Biochemist: The target is the RGS domain of human regulator of G-protein signaling 12. Its sequence is: SFERLLQDPVGVRYFSDFLRKEFSEENILFWQACEYFNHVPAHDKKELSYRAREIFSKFLCSKATTPVNIDSQAQLADDVLRAPHPDMFKEQQLQIFNLMKFDSYTRFLKSPLYQECI

The starting design is a 76-residue minibinder: SIEQLERGLRAMIDTREDVRRELGESIARLAAAPPGSPAAREYEAEIRLLRLILKNIAQRMSKVEQRIAEEKRRAQ

The predicted pose of the binder on its target:
């Protein structure tokens, strides 16, 4: 399953290579950054603030260097960075998870790269 | 190679056409569903996902077109 693939470091490496070849590696990078962020303790305000700014600037703001595509209703304004919490990106992470699961993953399963992995 | 990139771009165009077709079907199914029903909510979610897939395809195509242009400049 896609969920199990994301838990397997070898599987993630192959899937990331597939996304790179499809020019969409930012999606797995964003998902992984959010997964790390979700586990930052809520009391660690400095780490939360630093990581939230990194994720926002790299993936989510209008000038992002590696932008991901988020539904317009789920777009975040930069004012959320004033009071970050570990759950602040979960909706965006879920959207990218579903994007990968129902689009990229279906093609990955039919790819030569997947055949090499199994 | 430029040829491989161009094949990838054609595959993206084909996928975009398939997704646009699926989106149109989902919109029609939503219009036929009772408002607020569980079926309507599922079609609305599917529509949001399909639109997100289309945005992602557009971004991927832009990157491939840029890479093709770069490779053509290197070949000169």
């Amino acid at each position: 399953s896609f969920e199990r693939l994301l838990q397997d470091p070898v599987g993630v490496r192959y899937f990331s290579d597939f996304l790179r070849k499809e020019f969409s590696e930012e999606n797995i990078l964003f998902w992984q950054a959010c997964e790390y962020f979700n586990h930052v303790p809520a009391h660690d305000k400095k780490e939360l603030s630093y990581r939230a700014r990194e994720i926002f600037s790299k993936f989510l703001c209008s000038k992002a260097t590696t932008p991901v595509n988020i539904d317009s209703q789920a777009q975040l304004a930069d004012d959320v960075l004033r009071a970050p919490h570990p759950d602040m990106f979960k909706e965006q992470q879920l959207q990218i998870f579903n994007l990968m699961k129902f689009d990229s993953y279906t093609r990955f399963l039919k790819s030569p790269l997947y055949q090499e992995c199994i | 190679s430029i040829e491989q990139l161009e094949r990838g771009l054609r595959a993206m165009i084909d996928t975009r056409e398939d997704v646009r077709r699926e989106l149109g079907e989902s919109i029609a199914r939503l219009a036929a569903a009772p408002p607020g029903s569980p079926a309507a909510r599922e079609y609305e979610a599917e529509i949001r996902l399909l639109r997100l897939i289309l945005k992602n395809i557009a971004q991927r195509m832009s990157k491939v077109e840029q890479r093709i242009a770069e490779e053509k400049r290197r070949a000169q």

Where does it sit?

Structural biologist: Mainly its second helix meets the target, at a site combining hydrophobic Phe23, Ile70, Leu99 and Phe102, polar Asn27 and Asn69, and acidic Glu22, Glu26 and Asp103. None of these binders has been made or assayed; structures and binding effects alike are predictions.

Biochemist: Binder Arg67 rests against target Phe23. What does Arg67Met do?

Structural biologist: It is predicted to be neutral. Methionine covers the same ring, suggesting that this contact needs no charge.

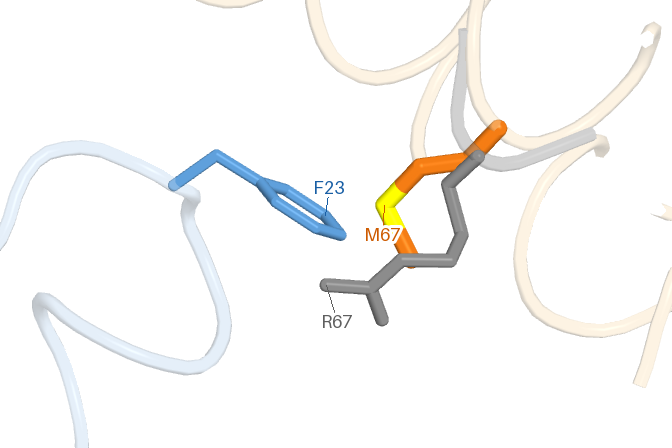
Arg67Met beside target Phe23, with the old side chain gray, the new one orange and the target blue. In every panel, a dashed line is a polar contact in that particular model; a bond that most other predictions lack is treated as absent in the text.

Biochemist: And Leu52Tyr? The leucine touches target Asn69, Ile70 and Gln95.

Structural biologist: Predicted affinity holds steady. Tyrosine adds target Asp71 and Leu99 and hydrogen-bonds to the Asn69 backbone, but binder Lys55 loses its contacts, perhaps cancelling the gain.

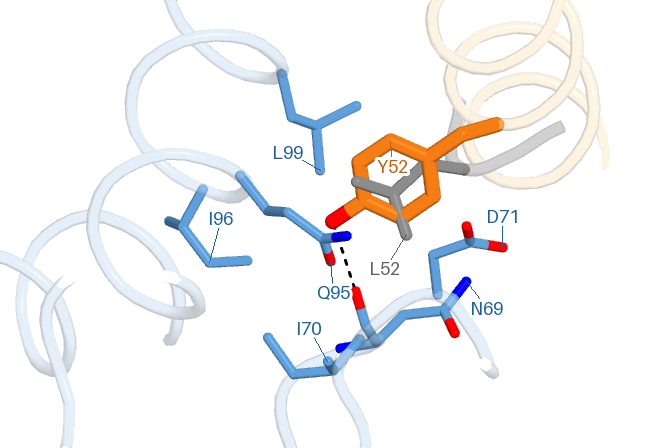
Leu52Tyr among target Asn69, Ile70, Asp71, Gln95 and Leu99.

Biochemist: One mutant combines Leu5Val, Met12Ser and Gln59His. On the target, the leucine meets Phe23, the methionine grazes Glu22 and Phe23, and the glutamine hydrogen-bonds to Glu26, Asn69 and the Pro67 backbone.

Structural biologist: Together they are predicted to be neutral. Valine keeps its contact, serine has no lasting one, and histidine retains the Asn69 bond while lying against Pro67, which may suffice.

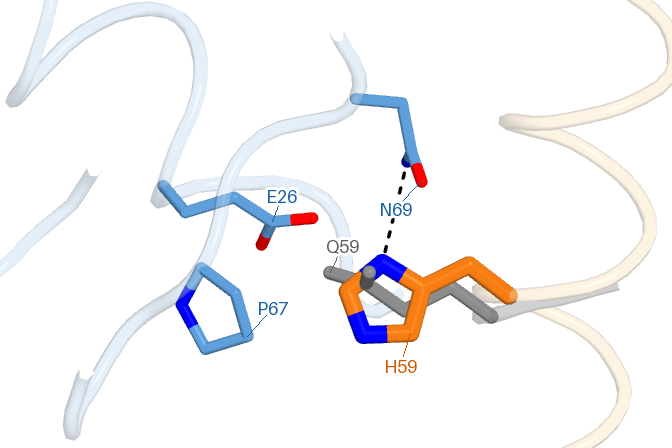
Gln59His with target Glu26, Pro67 and Asn69.

Biochemist: What about Lys55Val? The lysine lies along target Asn69 and hydrogen-bonds to the Ile70 backbone.

Structural biologist: That is predicted to weaken binding. Valine hardly reaches Asn69, and binder Leu52 loses target Ile70 and Gln95, so the cost may include loosened packing nearby.

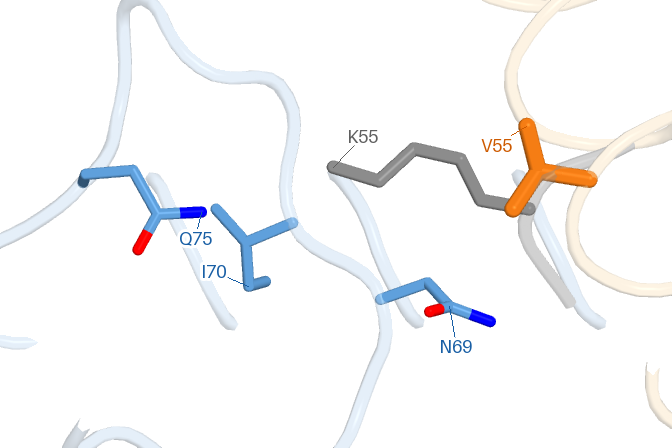
Lys55Val near target Asn69 and Ile70.

Biochemist: Suppose Lys55Ala comes with Asn56Phe. The asparagine hydrogen-bonds to target Asn27 and touches Leu99.

Structural biologist: Predicted affinity falls. Phenylalanine meets target Ser24 and Leu99, but both positions lose their hydrogen bonds, and binder Leu52 again loses packing. Either edit could be responsible.

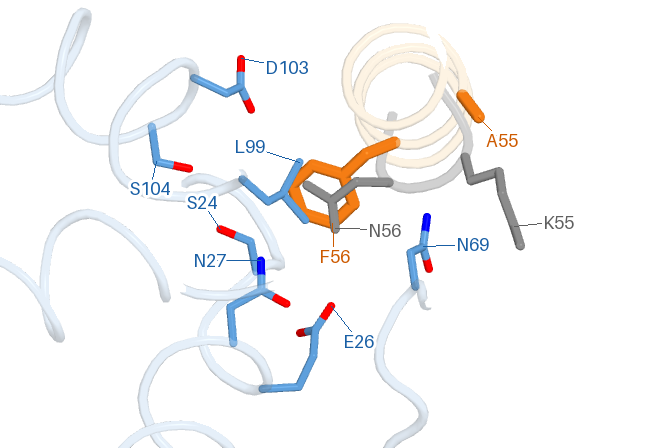
Asn56Phe and Lys55Ala near target Ser24, Asn27, Asn69 and Leu99.

Biochemist: How about Ile53His, Gln59Tyr and Lys63Tyr? Besides the glutamine's bonds, this involves isoleucine's packing against target Leu99 and Asp103, and lysine's contacts with target Phe23 and salt bridge to Glu26.

Structural biologist: The mutant is predicted to impair binding severely. It cannot be placed reliably on the target, so contacts offer no explanation.

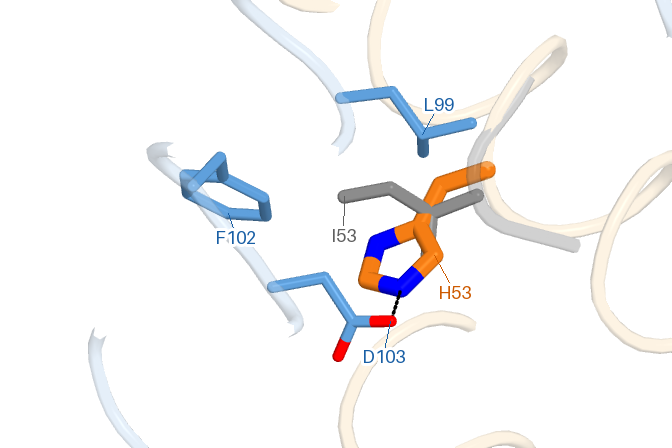
Ile53His with target Leu99, Phe102 and Asp103.

Biochemist: And Asn56Asp alone, at the position bonded to target Asn27?

Structural biologist: Expected affinity is about the same. Aspartate keeps that bond and adds one to target Asn69, possibly offsetting repulsion from nearby Glu26 and Asp103.

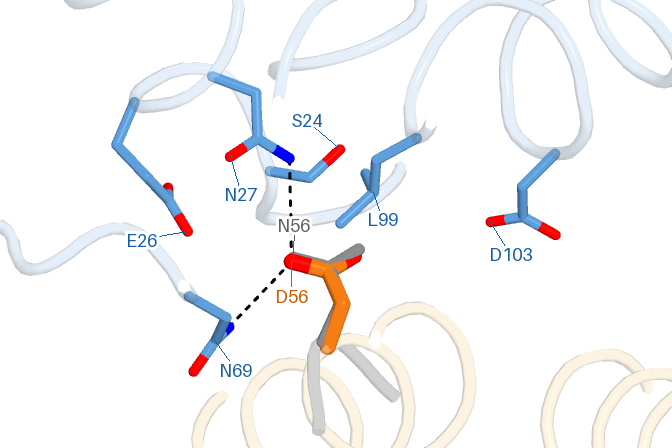
Asn56Asp among target Glu26, Asn27, Asn69 and Asp103.

Biochemist: Gln59Val replaces the partner of target Glu26, Pro67 and Asn69. What follows?

Structural biologist: Predicted affinity probably falls. Valine only brushes Asn69, and binder Asn56 loses its bond to target Asn27. This polar patch seems to prefer a side chain that can hydrogen-bond.

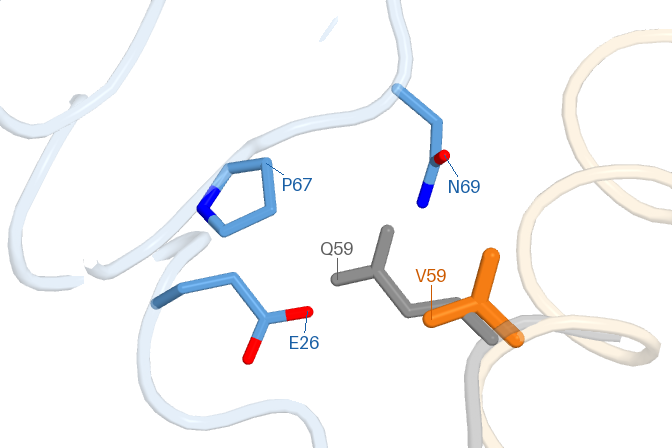
Gln59Val facing target Glu26, Pro67 and Asn69.

Biochemist: Take Thr15Gln, Ile53Lys and Asn56Val. On the target, the threonine skims Arg107, the isoleucine meets Leu99 and Asp103, and the asparagine bonds to Asn27.

Structural biologist: They are predicted to be strongly deleterious. Glutamine reaches Arg107 and lysine bonds to the target's Phe102 backbone, but valine cannot bond to Asn27, and binder Leu49 and Leu52 lose some packing. Those losses plausibly dominate, though no single edit can be blamed.

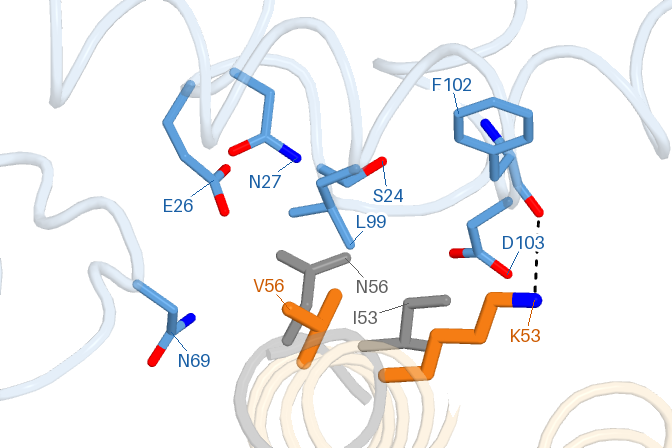
Asn56Val and Ile53Lys near target Asn27, Leu99, Phe102 and Asp103.

Biochemist: What of Ile53Arg, at that same spot against target Leu99 and Asp103?

Structural biologist: It is predicted to improve binding, and replaces the start as the best design so far. Arginine preserves both contacts and forms a salt bridge with Asp103. Its long stem apparently does isoleucine's job while its tip pairs with the acid, despite the target's Arg107 nearby.

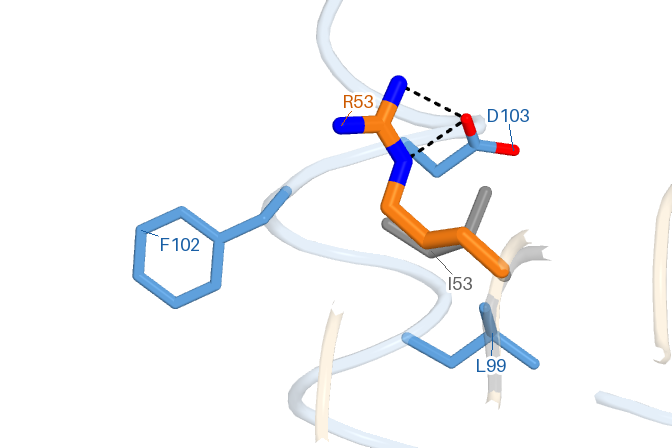
Ile53Arg with target Leu99, Phe102 and Asp103.

Biochemist: On that background, what does Ser1Gly do? The serine has no stable target contact.

Structural biologist: It is predicted to be neutral. Glycine makes none either, as suits a position away from the interface.

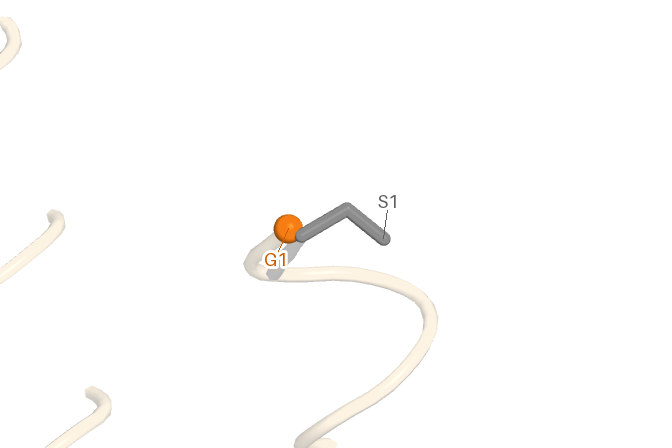
Ser1Gly, with no target residue close enough to draw.

Biochemist: Now Leu52Ile with Glu65Arg. Here the leucine touches target Ile70, Asp71 and Gln95, while the glutamate has no steady partner.

Structural biologist: The pair is expected to enhance affinity, and both join the best design so far. Isoleucine adds target Leu99, and binder Arg48 reaches target Asp71. A snugger fit may explain it, though binder Arg65, without contacting the target, could help through its charge near an acidic site.

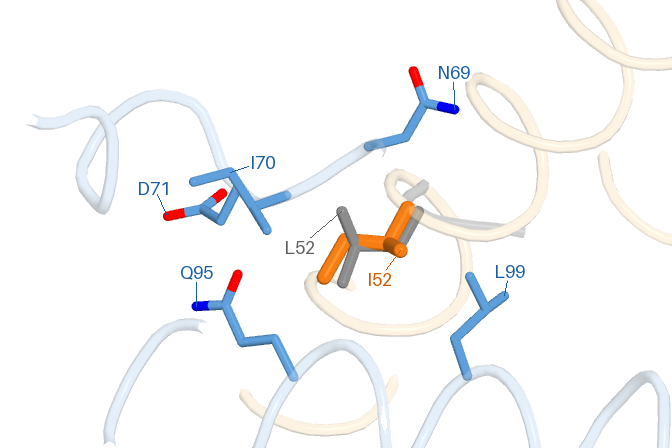
Leu52Ile among target Ile70, Asp71, Gln95 and Leu99.

Biochemist: What about Arg53Lys, Val64Met and Arg67Trp? The first position bridges to target Asp103; the others lean on target Phe23.

Structural biologist: This mutant is predicted to weaken binding. Methionine and tryptophan still touch Phe23, while lysine bonds to the target's Phe102 backbone and makes no salt bridge. That loss is a plausible cause, but binder Leu5 also loses Phe23.

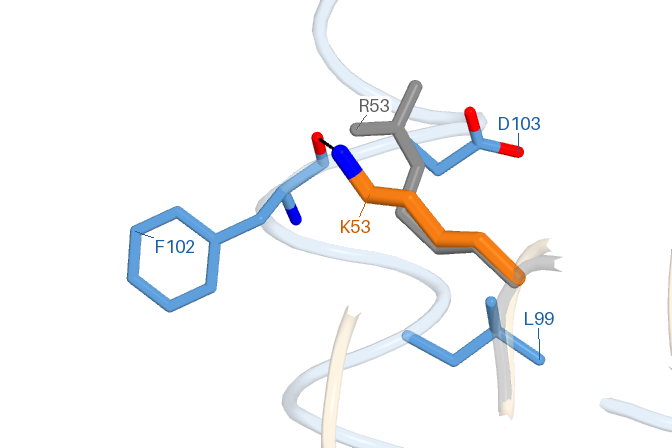
Arg53Lys beside target Leu99, Phe102 and Asp103.

Biochemist: And Ile13Lys with Val64Ala? Only the valine has a steady contact, with target Phe23.

Structural biologist: Predicted affinity hardly moves. Lysine stays off the interface and alanine still reaches the ring, so bulk at position 64 seems unnecessary.

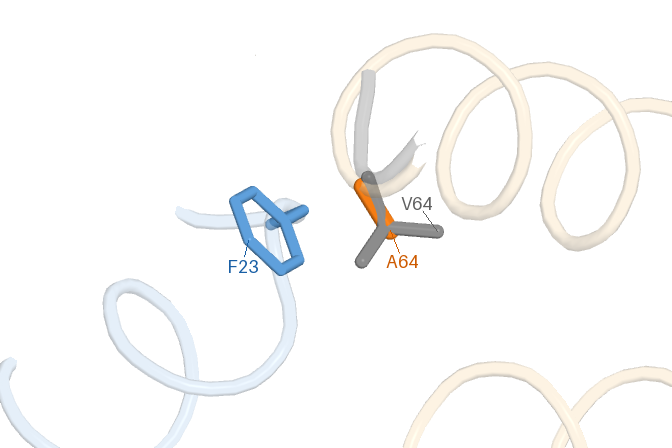
Val64Ala next to target Phe23.

Biochemist: Consider Gly8Leu with Lys55Ala. The glycine has no regular partner; the lysine holds target Asn69 and the Ile70 backbone.

Structural biologist: The combination is predicted to be neutral. Leucine gains target Phe23, and alanine keeps Asn69 without the backbone bond. Either the changes balance or that bond matters little here.

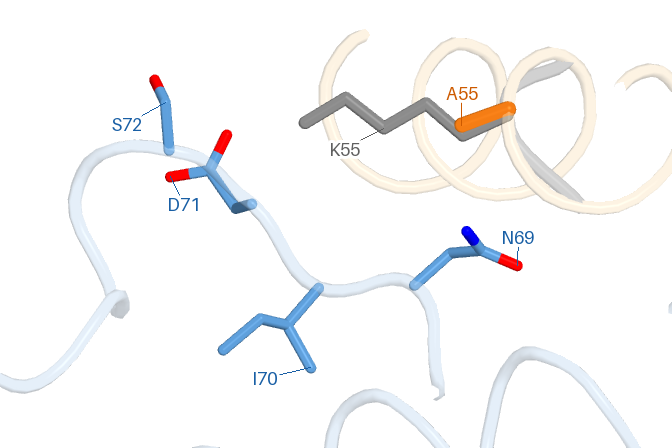
Lys55Ala near target Asn69 and Ile70.

Biochemist: What happens with Arg60Val and Lys63Asn? The arginine forms a salt bridge with target Glu22 and bonds to its backbone; the lysine pairs with target Glu26 and bonds to the Phe23 backbone.

Structural biologist: Predicted affinity falls sharply. Valine scarcely reaches the target, and asparagine merely rests on Phe23. Losing both salt bridges and both backbone bonds is the likely reason.

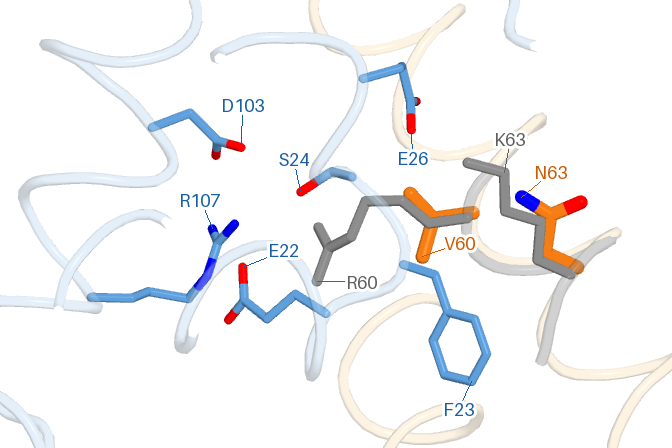
Arg60Val and Lys63Asn opposite target Glu22, Phe23, Ser24 and Glu26.

Biochemist: And Ser1Gly, Lys55Ala and Ile57Thr together? Only the lysine has lasting contacts, with target Asn69 and Ile70.

Structural biologist: They are predicted to strengthen binding slightly, so all three enter the best design so far. Alanine touches Asn69 but gives up the Ile70 bond, and glycine and threonine remain off the interface. The contacts do not explain the gain.

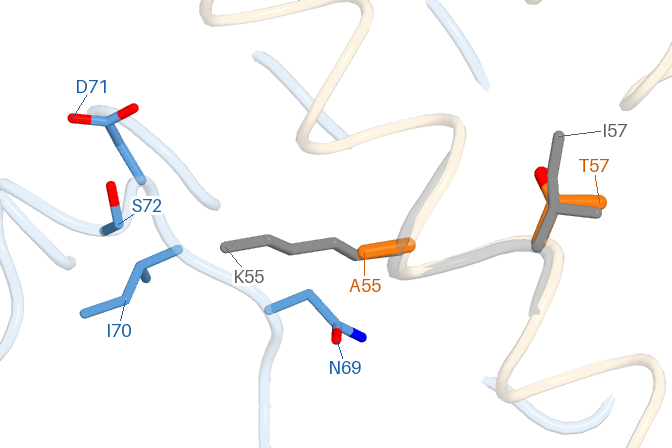
Lys55Ala and Ile57Thr, with target Asn69, Ile70 and Asp71.

Biochemist: How about Ile52Phe with Arg60Lys? The isoleucine sits among target Ile70, Asp71, Gln95 and Leu99, and the arginine pairs with target Glu22.

Structural biologist: That is expected to reduce affinity greatly. Lysine switches from Glu22 to target Glu26. Phenylalanine adds target Asn69, but binder Arg48, Leu49 and Arg53 each lose packing. The ring may push its neighbours away, or Glu22 may be missed; the effects cannot be separated.

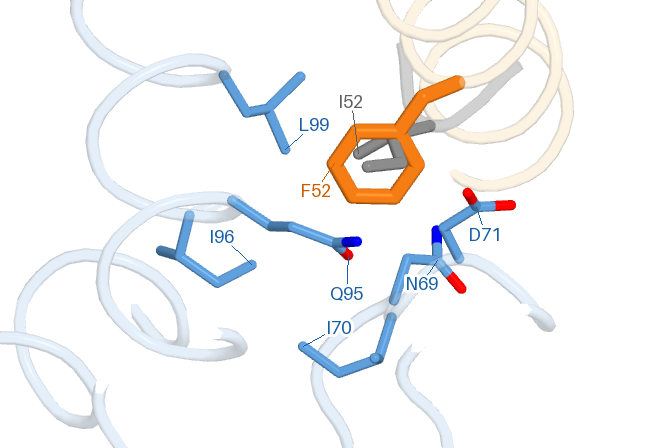
Ile52Phe among target Asn69, Ile70, Asp71, Gln95 and Leu99.

Biochemist: What of Arg53His, Arg60Thr and Lys63Leu? The old residues pair with target Asp103, Glu22 and Glu26, respectively.

Structural biologist: The mutant is predicted to be highly deleterious. No dependable bound arrangement emerges, so the removal of those charge pairs is only a likely explanation.

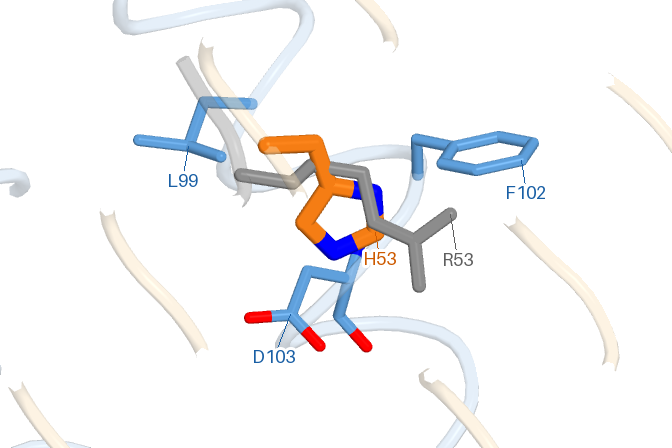
Arg53His with target Leu99, Phe102 and Asp103.

Biochemist: Which design comes out best overall?

Structural biologist: The one carrying Ser1Gly, Leu52Ile, Ile53Arg, Lys55Ala, Ile57Thr and Glu65Arg. Its interface is modelled with confidence, and it is predicted to bind far better than the start: GIEQLERGLRAMIDTREDVRRELGESIARLAAAPPGSPAAREYEAEIRLLRIRLANTAQRMSKVRQRIAEEKRRAQ

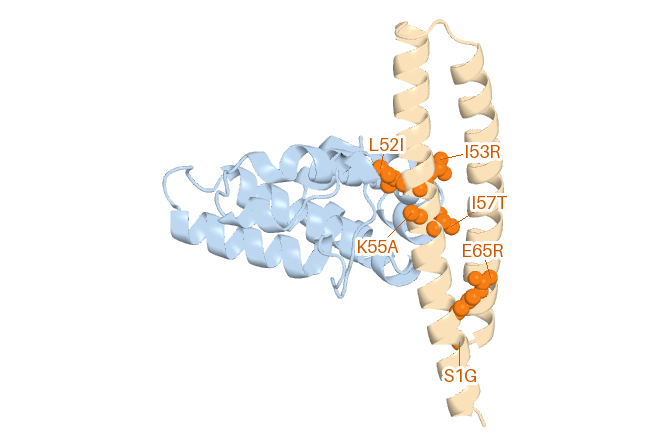
The final complex, with the target pale blue, the binder pale orange and side chains that differ from the start as orange spheres.

Biochemist: So what does this target want from a binder?

Structural biologist: The predictions favor a helix presenting long, basic side chains to the target's acids: binder Arg53 to Asp103, Arg60 to Glu22 and Lys63 to Glu26. Of these, only Arg53 is supported by an isolated edit. Between them, binder positions 56 and 59 suit hydrogen-bonding residues, with asparagine or aspartate facing target Asn27, and glutamine or histidine facing target Asn69.

Binder Leu49 and Ile52 supply aliphatic packing around target Phe102, Leu99 and Ile70. Binder positions 5, 64 and 67 surround target Phe23 and accept some variety, while position 55 can take alanine in the later designs.

The predictions argue against valine at 55 and probably at 59, and against combinations that put a hydrophobic residue at 56, shorten the basic side chains, or swap Arg53 or Arg60 for lysine, which keeps the charge but, in these models, loses the original salt bridge.